# Substitutions in a minibinder against a Streptomyces biotin carboxyl carrier protein

The starting design is an 87-residue helical minibinder that rests mainly its second and fourth helices against strands and loops of the target, the biotin carboxyl carrier protein of a Streptomyces acetyl-CoA carboxylase. None of these binders has been made or assayed, so all structures and binding effects are predictions.

Target sequence: MVHRLTERAEVMSVSRELQVVASPVVGTFHAAPPQPNASPFVAVGQSVREGDTLCIVEAQGLMNEIPAERAGVIAERLVDHGAPVEYGQPLFTIK

Starting binder: SLSPEERAARQAGVSRTAAGFRRTLAENPGIARRERRSYLAAILVPHFRLGMDREAERAVRQLLEVTDNPRFRRFFQELLPLFIAAQ

The predicted pose of the binder on its target:
């Protein structure tokens, strides 16, 4: 039996109350402000409030800040800093 | 939170948008995998958010056919039990 699969089933990372944050545009994902060596806006396990900036999706030189729609705790970041993202693509989950 | 009328209206809009996306996918069978993933994700996320599990399940099963990134595959696979358990 694969221990990792059993362990993952017992510690579920998703639930019905999960908030999925999706990209509203095609662009480039920024986990942090555009300054050198900036810390990410949020980290997995961090509490966020409605309106807190989670990331930026840069499209055509425009920096689109993506806010949390409601309060919760960052469960996952699904995209790496600097990666391309598509419209509708999941970026974060919040529980 | 949404009133029952507001929720119903959003569900109807989400269904109409998904029907349009489904039509585009059907009319363009040679569409690139990246673009197919985008349409399907755009169907999945709003349906999941509004508890429209049948269409959300259908979208996520189709996403698994066209998704190679292991982090996204794991995420989609973990969603499936939520939709099945709700039935």
């Amino acid at each position: 039996m694969v221990h990792r699969l059993t362990e993952r089933a017992e510690v579920m990372s998703v639930s019905r109350e999960l908030q999925v944050v999706a990209s509203p545009v095609v662009g480039t994902f920024h986990a942090a402000p555009p300054q050198p060596n900036a810390s990410p806006f949020v980290a997995v396990g961090q509490s966020v409030r409605e309106g807190d900036t989670l990331c930026i999706v840069e499209a055509q030189g425009l920096m689109n800040e993506i806010p949390a729609e409601r309060a919760g705790v960052i469960a996952e970041r699904l995209v790496d800093h600097g990666a391309p993202v598509e419209y509708g693509q999941p970026l974060f989950t919040i529980k | 939170s949404l009133s029952p009328e507001e929720r119903a209206a959003r569900q109807a809009g989400v269904s109409r948008t998904a029907a349009g996306f489904r039509r585009t996918l059907a009319e363009n069978p040679g569409i690139a995998r990246r673009e197919r993933r985008s349409y399907l994700a755009a169907i999945l996320v709003p349906h999941f958010r509004l508890g429209m599990d049948r269409e959300a399940e259908r979208a996520v099963r189709q996403l698994l056919e066209v998704t190679d990134n292991p982090r996204f595959r794991r995420f989609f696979q973990e969603l499936l039990p939520l939709f099945i358990a709700a039935q």

The middle of the interface is hydrophobic. Binder Val45, Phe48, Phe72 and Phe75 cover a patch that includes target Leu18, Val20, Leu78 and Pro90. Around it, binder arginines pair with acidic target side chains, and binder Asp53 pairs with target Arg16. Each round is compared with the baseline, meaning the best design so far.

## Round 1: Glu78Tyr

Binder Glu78, on helix 4, hydrogen-bonds to target Ser13 and touches Val14, while lying near the target's similarly charged Glu76. With tyrosine, computed binding goes down sharply, and the variant cannot be placed reliably. Losing the hydrogen bond or fitting in a bulky ring may cost more than any relief from charge repulsion.

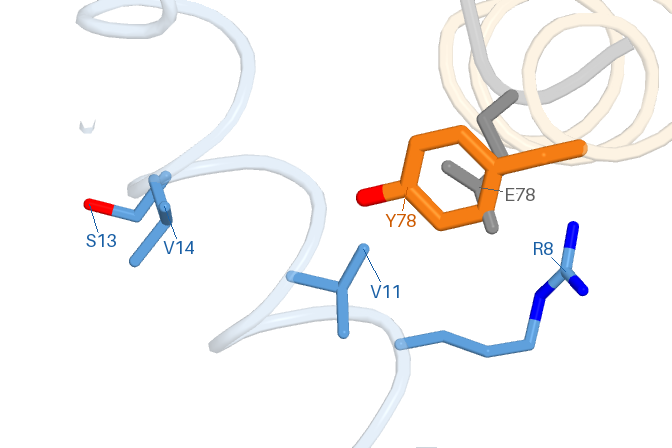
Glu78Tyr, with the old side chain in gray, the new one in orange, and target Arg8, Val11, Ser13 and Val14 in blue. Dashes in these pictures mark polar contacts in a single prediction; the text counts only contacts that most of the models share.

## Round 2: Arg34Ile

On helix 2, binder Arg34 lies against target Glu86 and forms a salt bridge with it. Predicted affinity is lower with isoleucine. No dependable pose emerges, but a short, uncharged side chain could not keep that bridge, which is the likely cost.

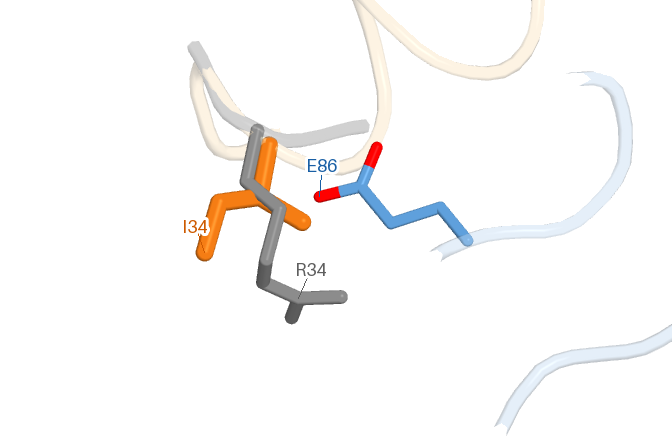
Arg34Ile beside target Glu86.

## Round 3: Gly20Arg

Binder Gly20 sits in helix 1 and has no consistent contact with the target. Arginine here is expected to hurt. The variant's placement is uncertain, and the contacts offer no explanation.

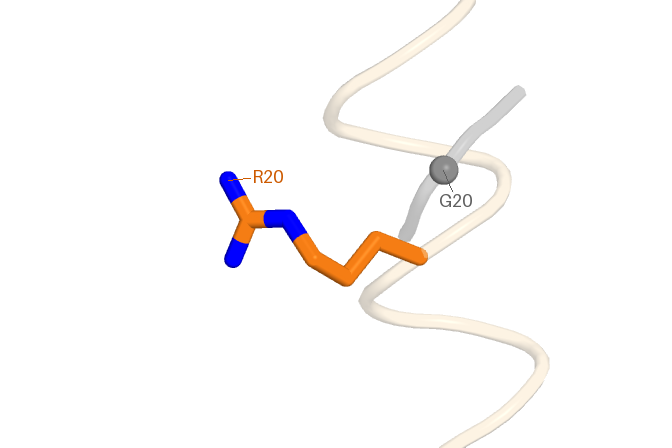
Gly20Arg, with no target residue near enough to draw.

## Round 4: Leu50Ala

Binder Leu50, on helix 2, also lacks a steady partner on the target. The alanine variant is less likely to bind, by the model, and has no clear docking position. Leucine might support the binder's own fold, though the interface contacts cannot show that.

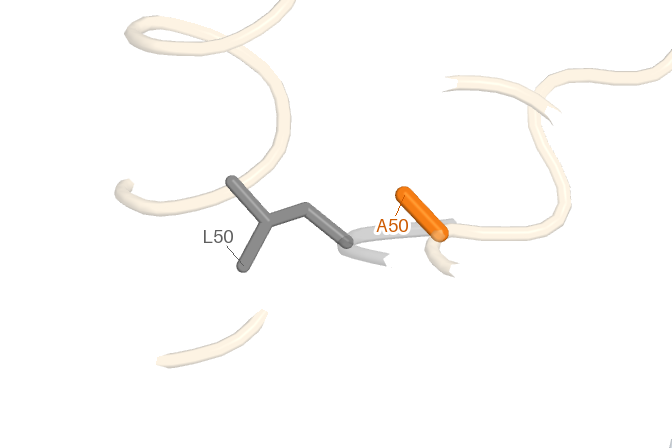
Leu50Ala, with no target residue in drawing range.

## Round 5: Arg74Gln

From helix 4, binder Arg74 makes a salt bridge to target Glu76. Predicted binding is reduced with glutamine, and the pose is unresolved. A neutral amide can still hydrogen-bond, but it probably cannot replace a positive charge beside this acidic part of the target.

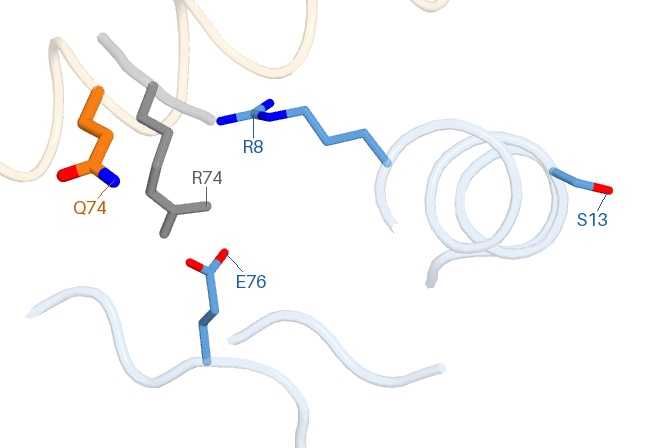
Arg74Gln with target Arg8, Ser13 and Glu76.

## Round 6: Arg49Tyr

Binder Arg49 reaches from helix 2 to pair with target Glu69. Tyrosine makes predicted affinity much lower, leaving no trustworthy complex to inspect. The lost charge pair may contribute, as may the difficulty of fitting a rigid ring where a flexible chain sits.

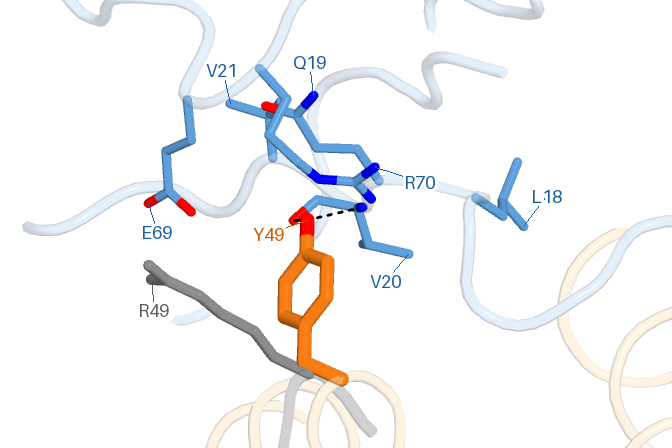
Arg49Tyr among target Leu18, Gln19, Val20, Val21, Glu69 and Arg70.

## Round 7: Arg71Asn

Binder Arg71, on helix 4, leans on target Leu78 and forms a salt bridge with target Asp80. Computed binding falls steeply with asparagine, and no reliable pose is found. Arginine offers both a hydrocarbon stalk for packing and a charged tip, and the short, neutral asparagine probably replaces neither.

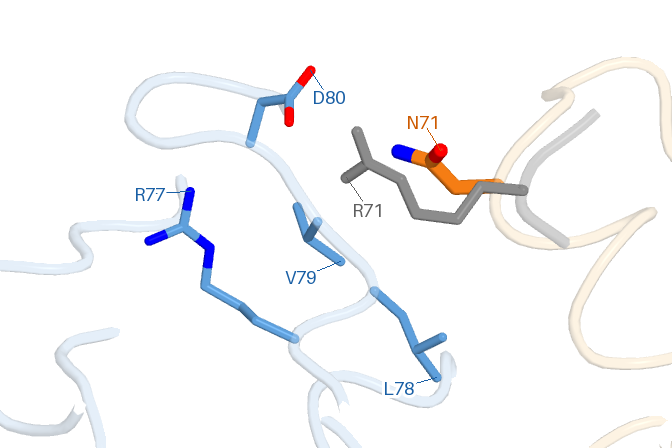
Arg71Asn with target Arg77, Leu78, Val79 and Asp80.

## Round 8: Asp53Gln

On helix 3, binder Asp53 forms a salt bridge with target Arg16. The glutamine variant is far less likely to bind, by the model, so the starting design is still the baseline. The new contacts are uncertain, but removing the arginine's negative partner is a plausible cause.

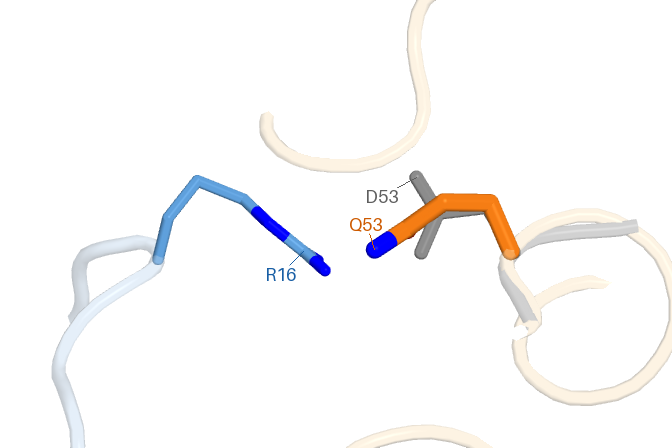
Asp53Gln near target Arg16, with the variant superimposed on the earlier design's pose.

## Round 9: Phe72Leu

Binder Phe72, on helix 4, presses against target loop residues Leu78, Val79, Gln89 and Pro90. With leucine, predicted binding is greatly improved, and this variant becomes the baseline.

Leu72 keeps only the contacts with target Gln89 and Pro90, and the binder shifts. On helix 2, binder Arg37 gains a salt bridge to target Glu86, while binder Ser38 and Ala41 settle against target Tyr87 and Gly88, respectively. Binder Glu78 and Leu82 leave target Val14, and Leu82 also leaves target Ser15. The smaller hydrophobic side chain seems to let the binder seat better against the loop around target Tyr87, even though leucine itself touches less.

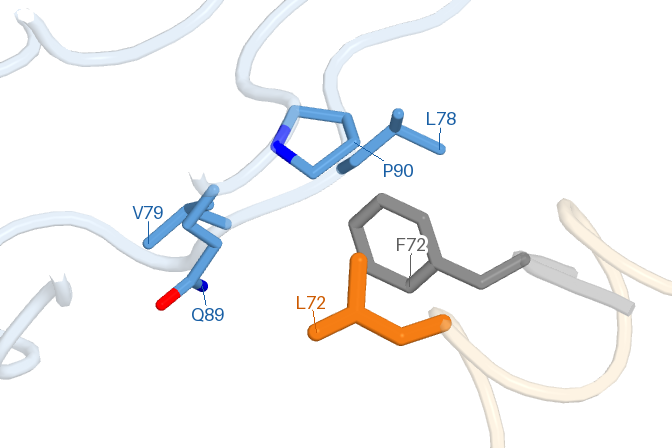
Phe72Leu against target Leu78, Val79, Gln89 and Pro90.

## Round 10: Ala85Val

Binder Ala85 lies in a loop near the C-terminus, without a lasting target contact. Predicted binding is essentially unchanged by valine, so alanine stays. Valine finds no steady partner either, which presumably leaves its extra hydrophobic surface unused.

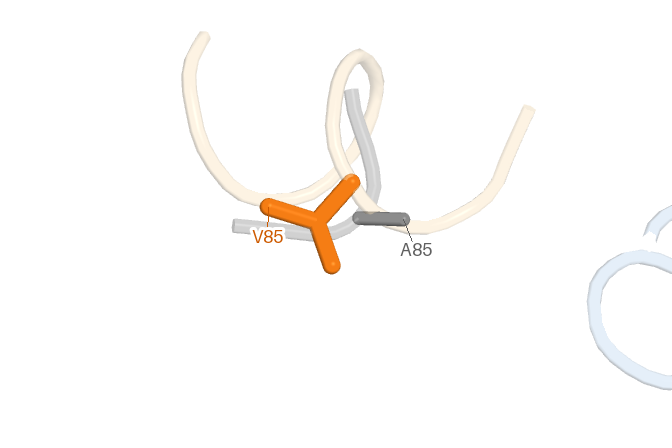
Ala85Val, with the old binder overlaid on the new pose and no target residue close enough to show.

## Round 11: Asp53Glu

Binder Asp53 still pairs with target Arg16, and glutamate keeps its charge while adding a methylene. Computed binding goes down. Glu53 rests against target Met12 instead of making the salt bridge. Elsewhere, binder Phe48 picks up target Ser15, and binder Leu82 and Ala85 pick up target Val11. These additions apparently do not repay the loss, suggesting that the acid's length matters along with its charge.

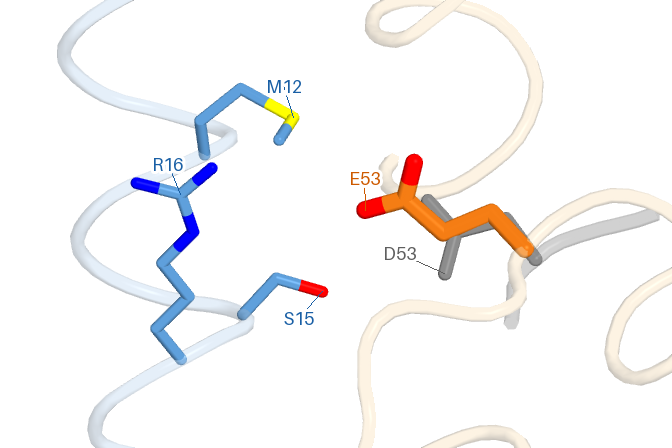
Asp53Glu with target Met12, Ser15 and Arg16.

## Round 12: Ala42Arg

In the baseline, binder Ala42 on helix 2 only grazes target Tyr87. Predicted affinity is higher with arginine, and the substitution is carried forward. Arg42 packs against that tyrosine, while binder Ser38 gives up its own packing there. Arginine's long chain and flat guanidinium group suit an aromatic neighbor, so better coverage of the ring is a reasonable explanation.

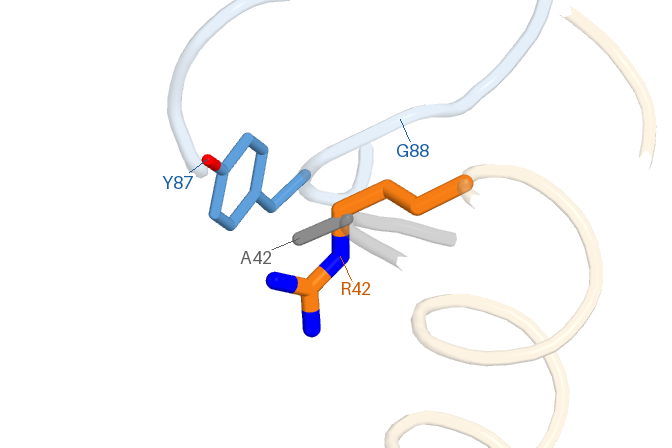
Ala42Arg beside target Tyr87 and Gly88.

## Round 13: Leu72Phe

Binder Leu72 touches target Gln89 and Pro90, and this substitution restores the starting phenylalanine with binder Arg42 now present. Predicted binding is strongly reduced, so leucine stays.

The ring regains target Leu78 and Val79, and binder Arg71 adds a hydrogen bond to the backbone of target Leu78. However, binder Phe76 loses its contact with target Pro90. Together with round 9, this suggests that a ring at position 72 makes its own contacts at the expense of the surrounding fit.

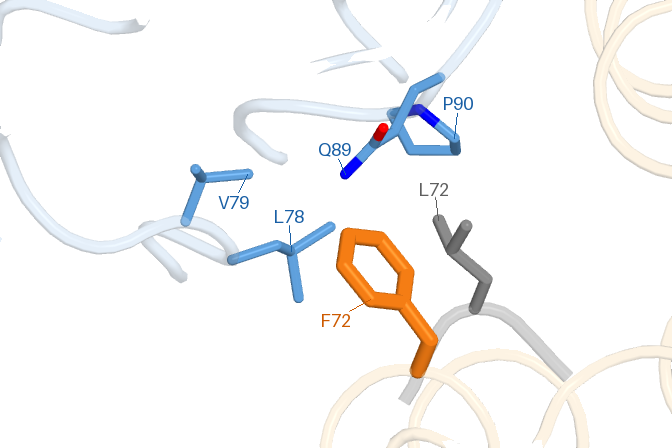
Leu72Phe with target Leu78, Val79, Gln89 and Pro90.

## Round 14: Leu82Met

Binder Leu82, late in helix 4, just brushes target Leu18. Methionine leaves computed binding about where it is and is not kept. Met82 does make fuller contact with target Leu18, but that may be too peripheral to matter, or offset by the cost of ordering a more flexible chain.

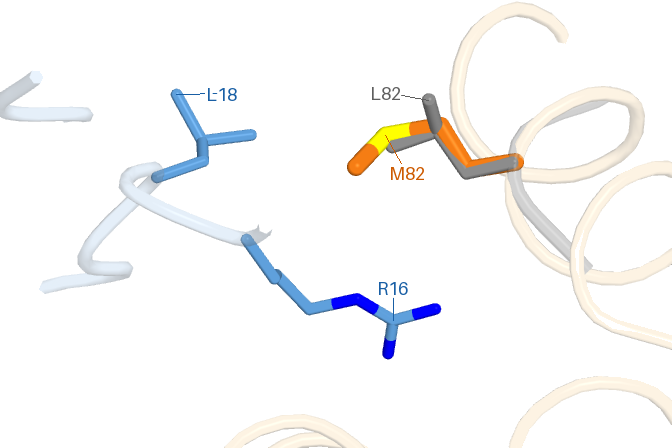
Leu82Met near target Arg16 and Leu18, with the old binder overlaid on the new pose.

## Round 15: Asp53Thr

Here binder Asp53, the salt-bridge partner of target Arg16, becomes a small, neutral, branched residue. The substitution is expected to hurt. Thr53 holds no consistent target contact, although binder Phe48 gains one with target Ser15. As with glutamine and glutamate, the simplest reading is that the replacement cannot reproduce aspartate's pairing with the arginine.

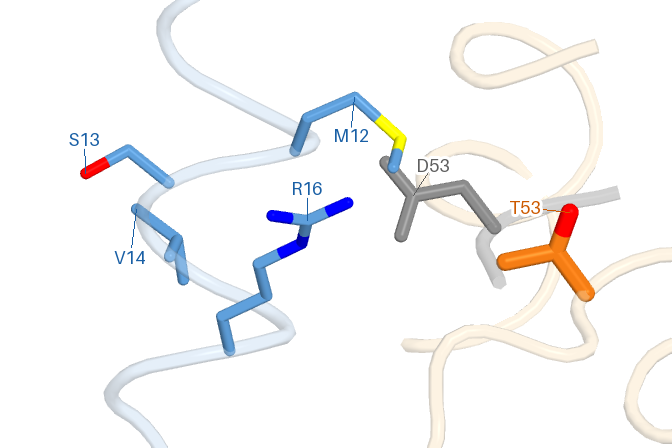
Asp53Thr with target Met12, Ser13, Val14 and Arg16.

## Round 16: Arg49Asn

In the current baseline, binder Arg49 hydrogen-bonds to the backbone of target Val20, and its starting salt bridge to target Glu69 is absent. With asparagine, computed binding goes up, making this the new baseline.

Asn49 preserves the backbone hydrogen bond and also nestles against target Gln19. A compact amide is well suited to the backbone of a strand and probably gives up less flexibility than arginine in reaching it. Tyrosine, in round 6, also removes the charge, but it is much bulkier and enters a design that still has the salt bridge.

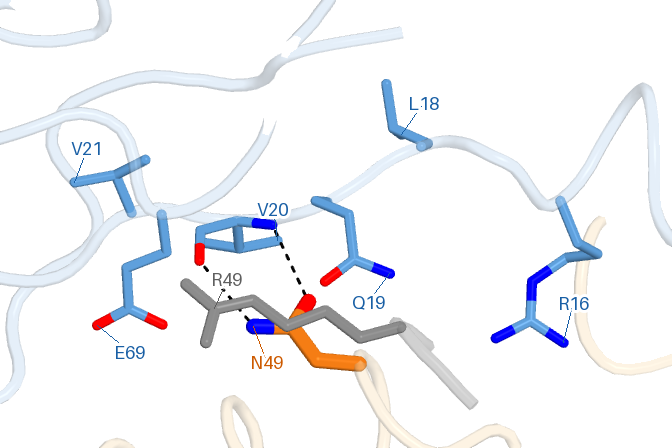
Arg49Asn among target Arg16, Leu18, Gln19, Val20, Val21 and Glu69.

## Round 17: Phe75Tyr

Binder Phe75, on helix 4, sits among target Val20, Leu78, Pro90 and Thr93. Tyrosine adds only a hydroxyl, yet predicted affinity is far lower. The binder shifts, and Tyr75 loses target Val20 while keeping the other partners. This largely nonpolar site probably lacks the room or the hydrogen-bonding geometry to bury a hydroxyl.

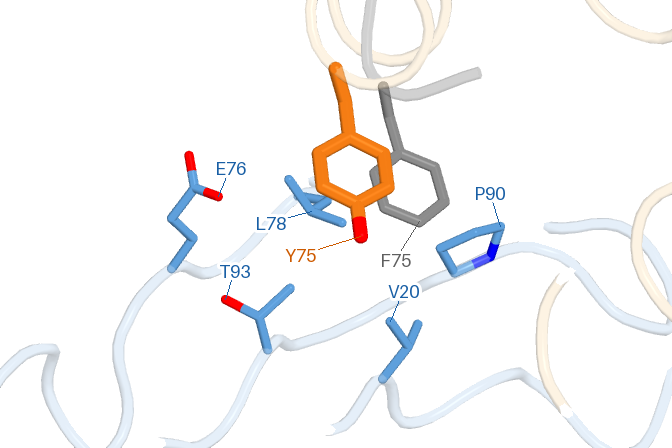
Phe75Tyr with target Val20, Glu76, Leu78, Pro90 and Thr93.

## Round 18: Ile84Leu

Binder Ile84, in the C-terminal loop, has no regular contact with the target. The leucine variant is about as likely to bind, by the model, and the baseline stands. Leu84 does not engage the target either, so swapping these similar side chains likely changes little.

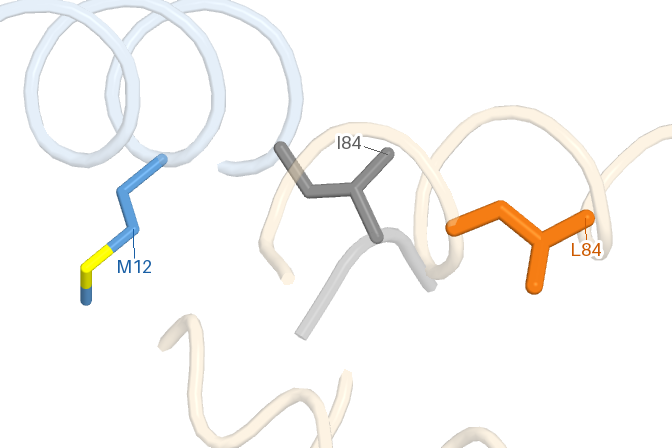
Ile84Leu with target Met12.

## The best design: Ala42Arg/Arg49Asn/Phe72Leu

The top-ranked variant carries Ala42Arg/Arg49Asn/Phe72Leu. Its predicted binding is much improved over the start, and its interface is modelled with confidence.

Final binder: SLSPEERAARQAGVSRTAAGFRRTLAENPGIARRERRSYLARILVPHFNLGMDREAERAVRQLLEVTDNPRLRRFFQELLPLFIAAQ

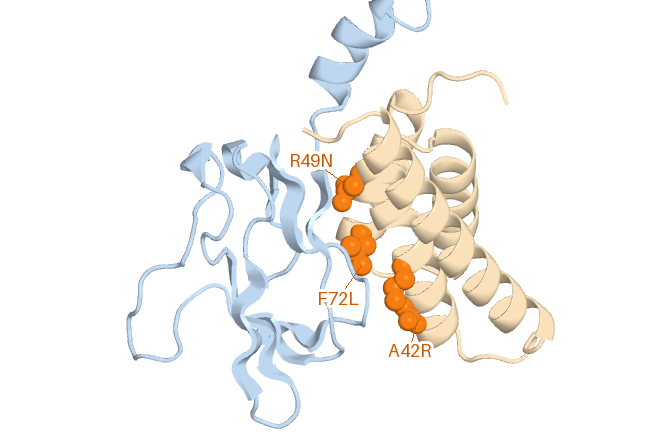
The final complex, with the target in pale blue, the binder in pale orange, and the side chains changed by Ala42Arg/Arg49Asn/Phe72Leu as orange spheres.

## What this target wants from a binder

The predictions favor a hydrophobic center with carefully sized side chains. Binder position 75 does far better as phenylalanine than as tyrosine against target Val20, Leu78 and Pro90. Position 72 does far better as leucine than as phenylalanine beside target Gln89 and Pro90. Binder Val45, Phe48 and Phe76 complete this surface, although no round varies them.

Along binder helix 2, the model favors arginine at 42 to cover target Tyr87, and asparagine at 49 to meet the backbone of target Val20. Binder Arg37, Ser38 and Ala41 also hold the target loop from Glu86 to Gly88.

At the rim, the predictions favor matched charges: binder Asp53 for target Arg16, where even glutamate falls short, and binder Arg71 for target Asp80. In the starting design, replacing binder Arg34, Arg74 or Glu78 also lowers computed binding, as does replacing Gly20 or Leu50, though none is revisited after the pose shifts.

The main things to avoid, by these predictions, are a bulky ring at binder position 72, tyrosine at 49, 75 or 78, and breaking the salt bridges at 53 and 71. Conservative hydrophobic substitutions at 82, 84 and 85 are expected to make little difference.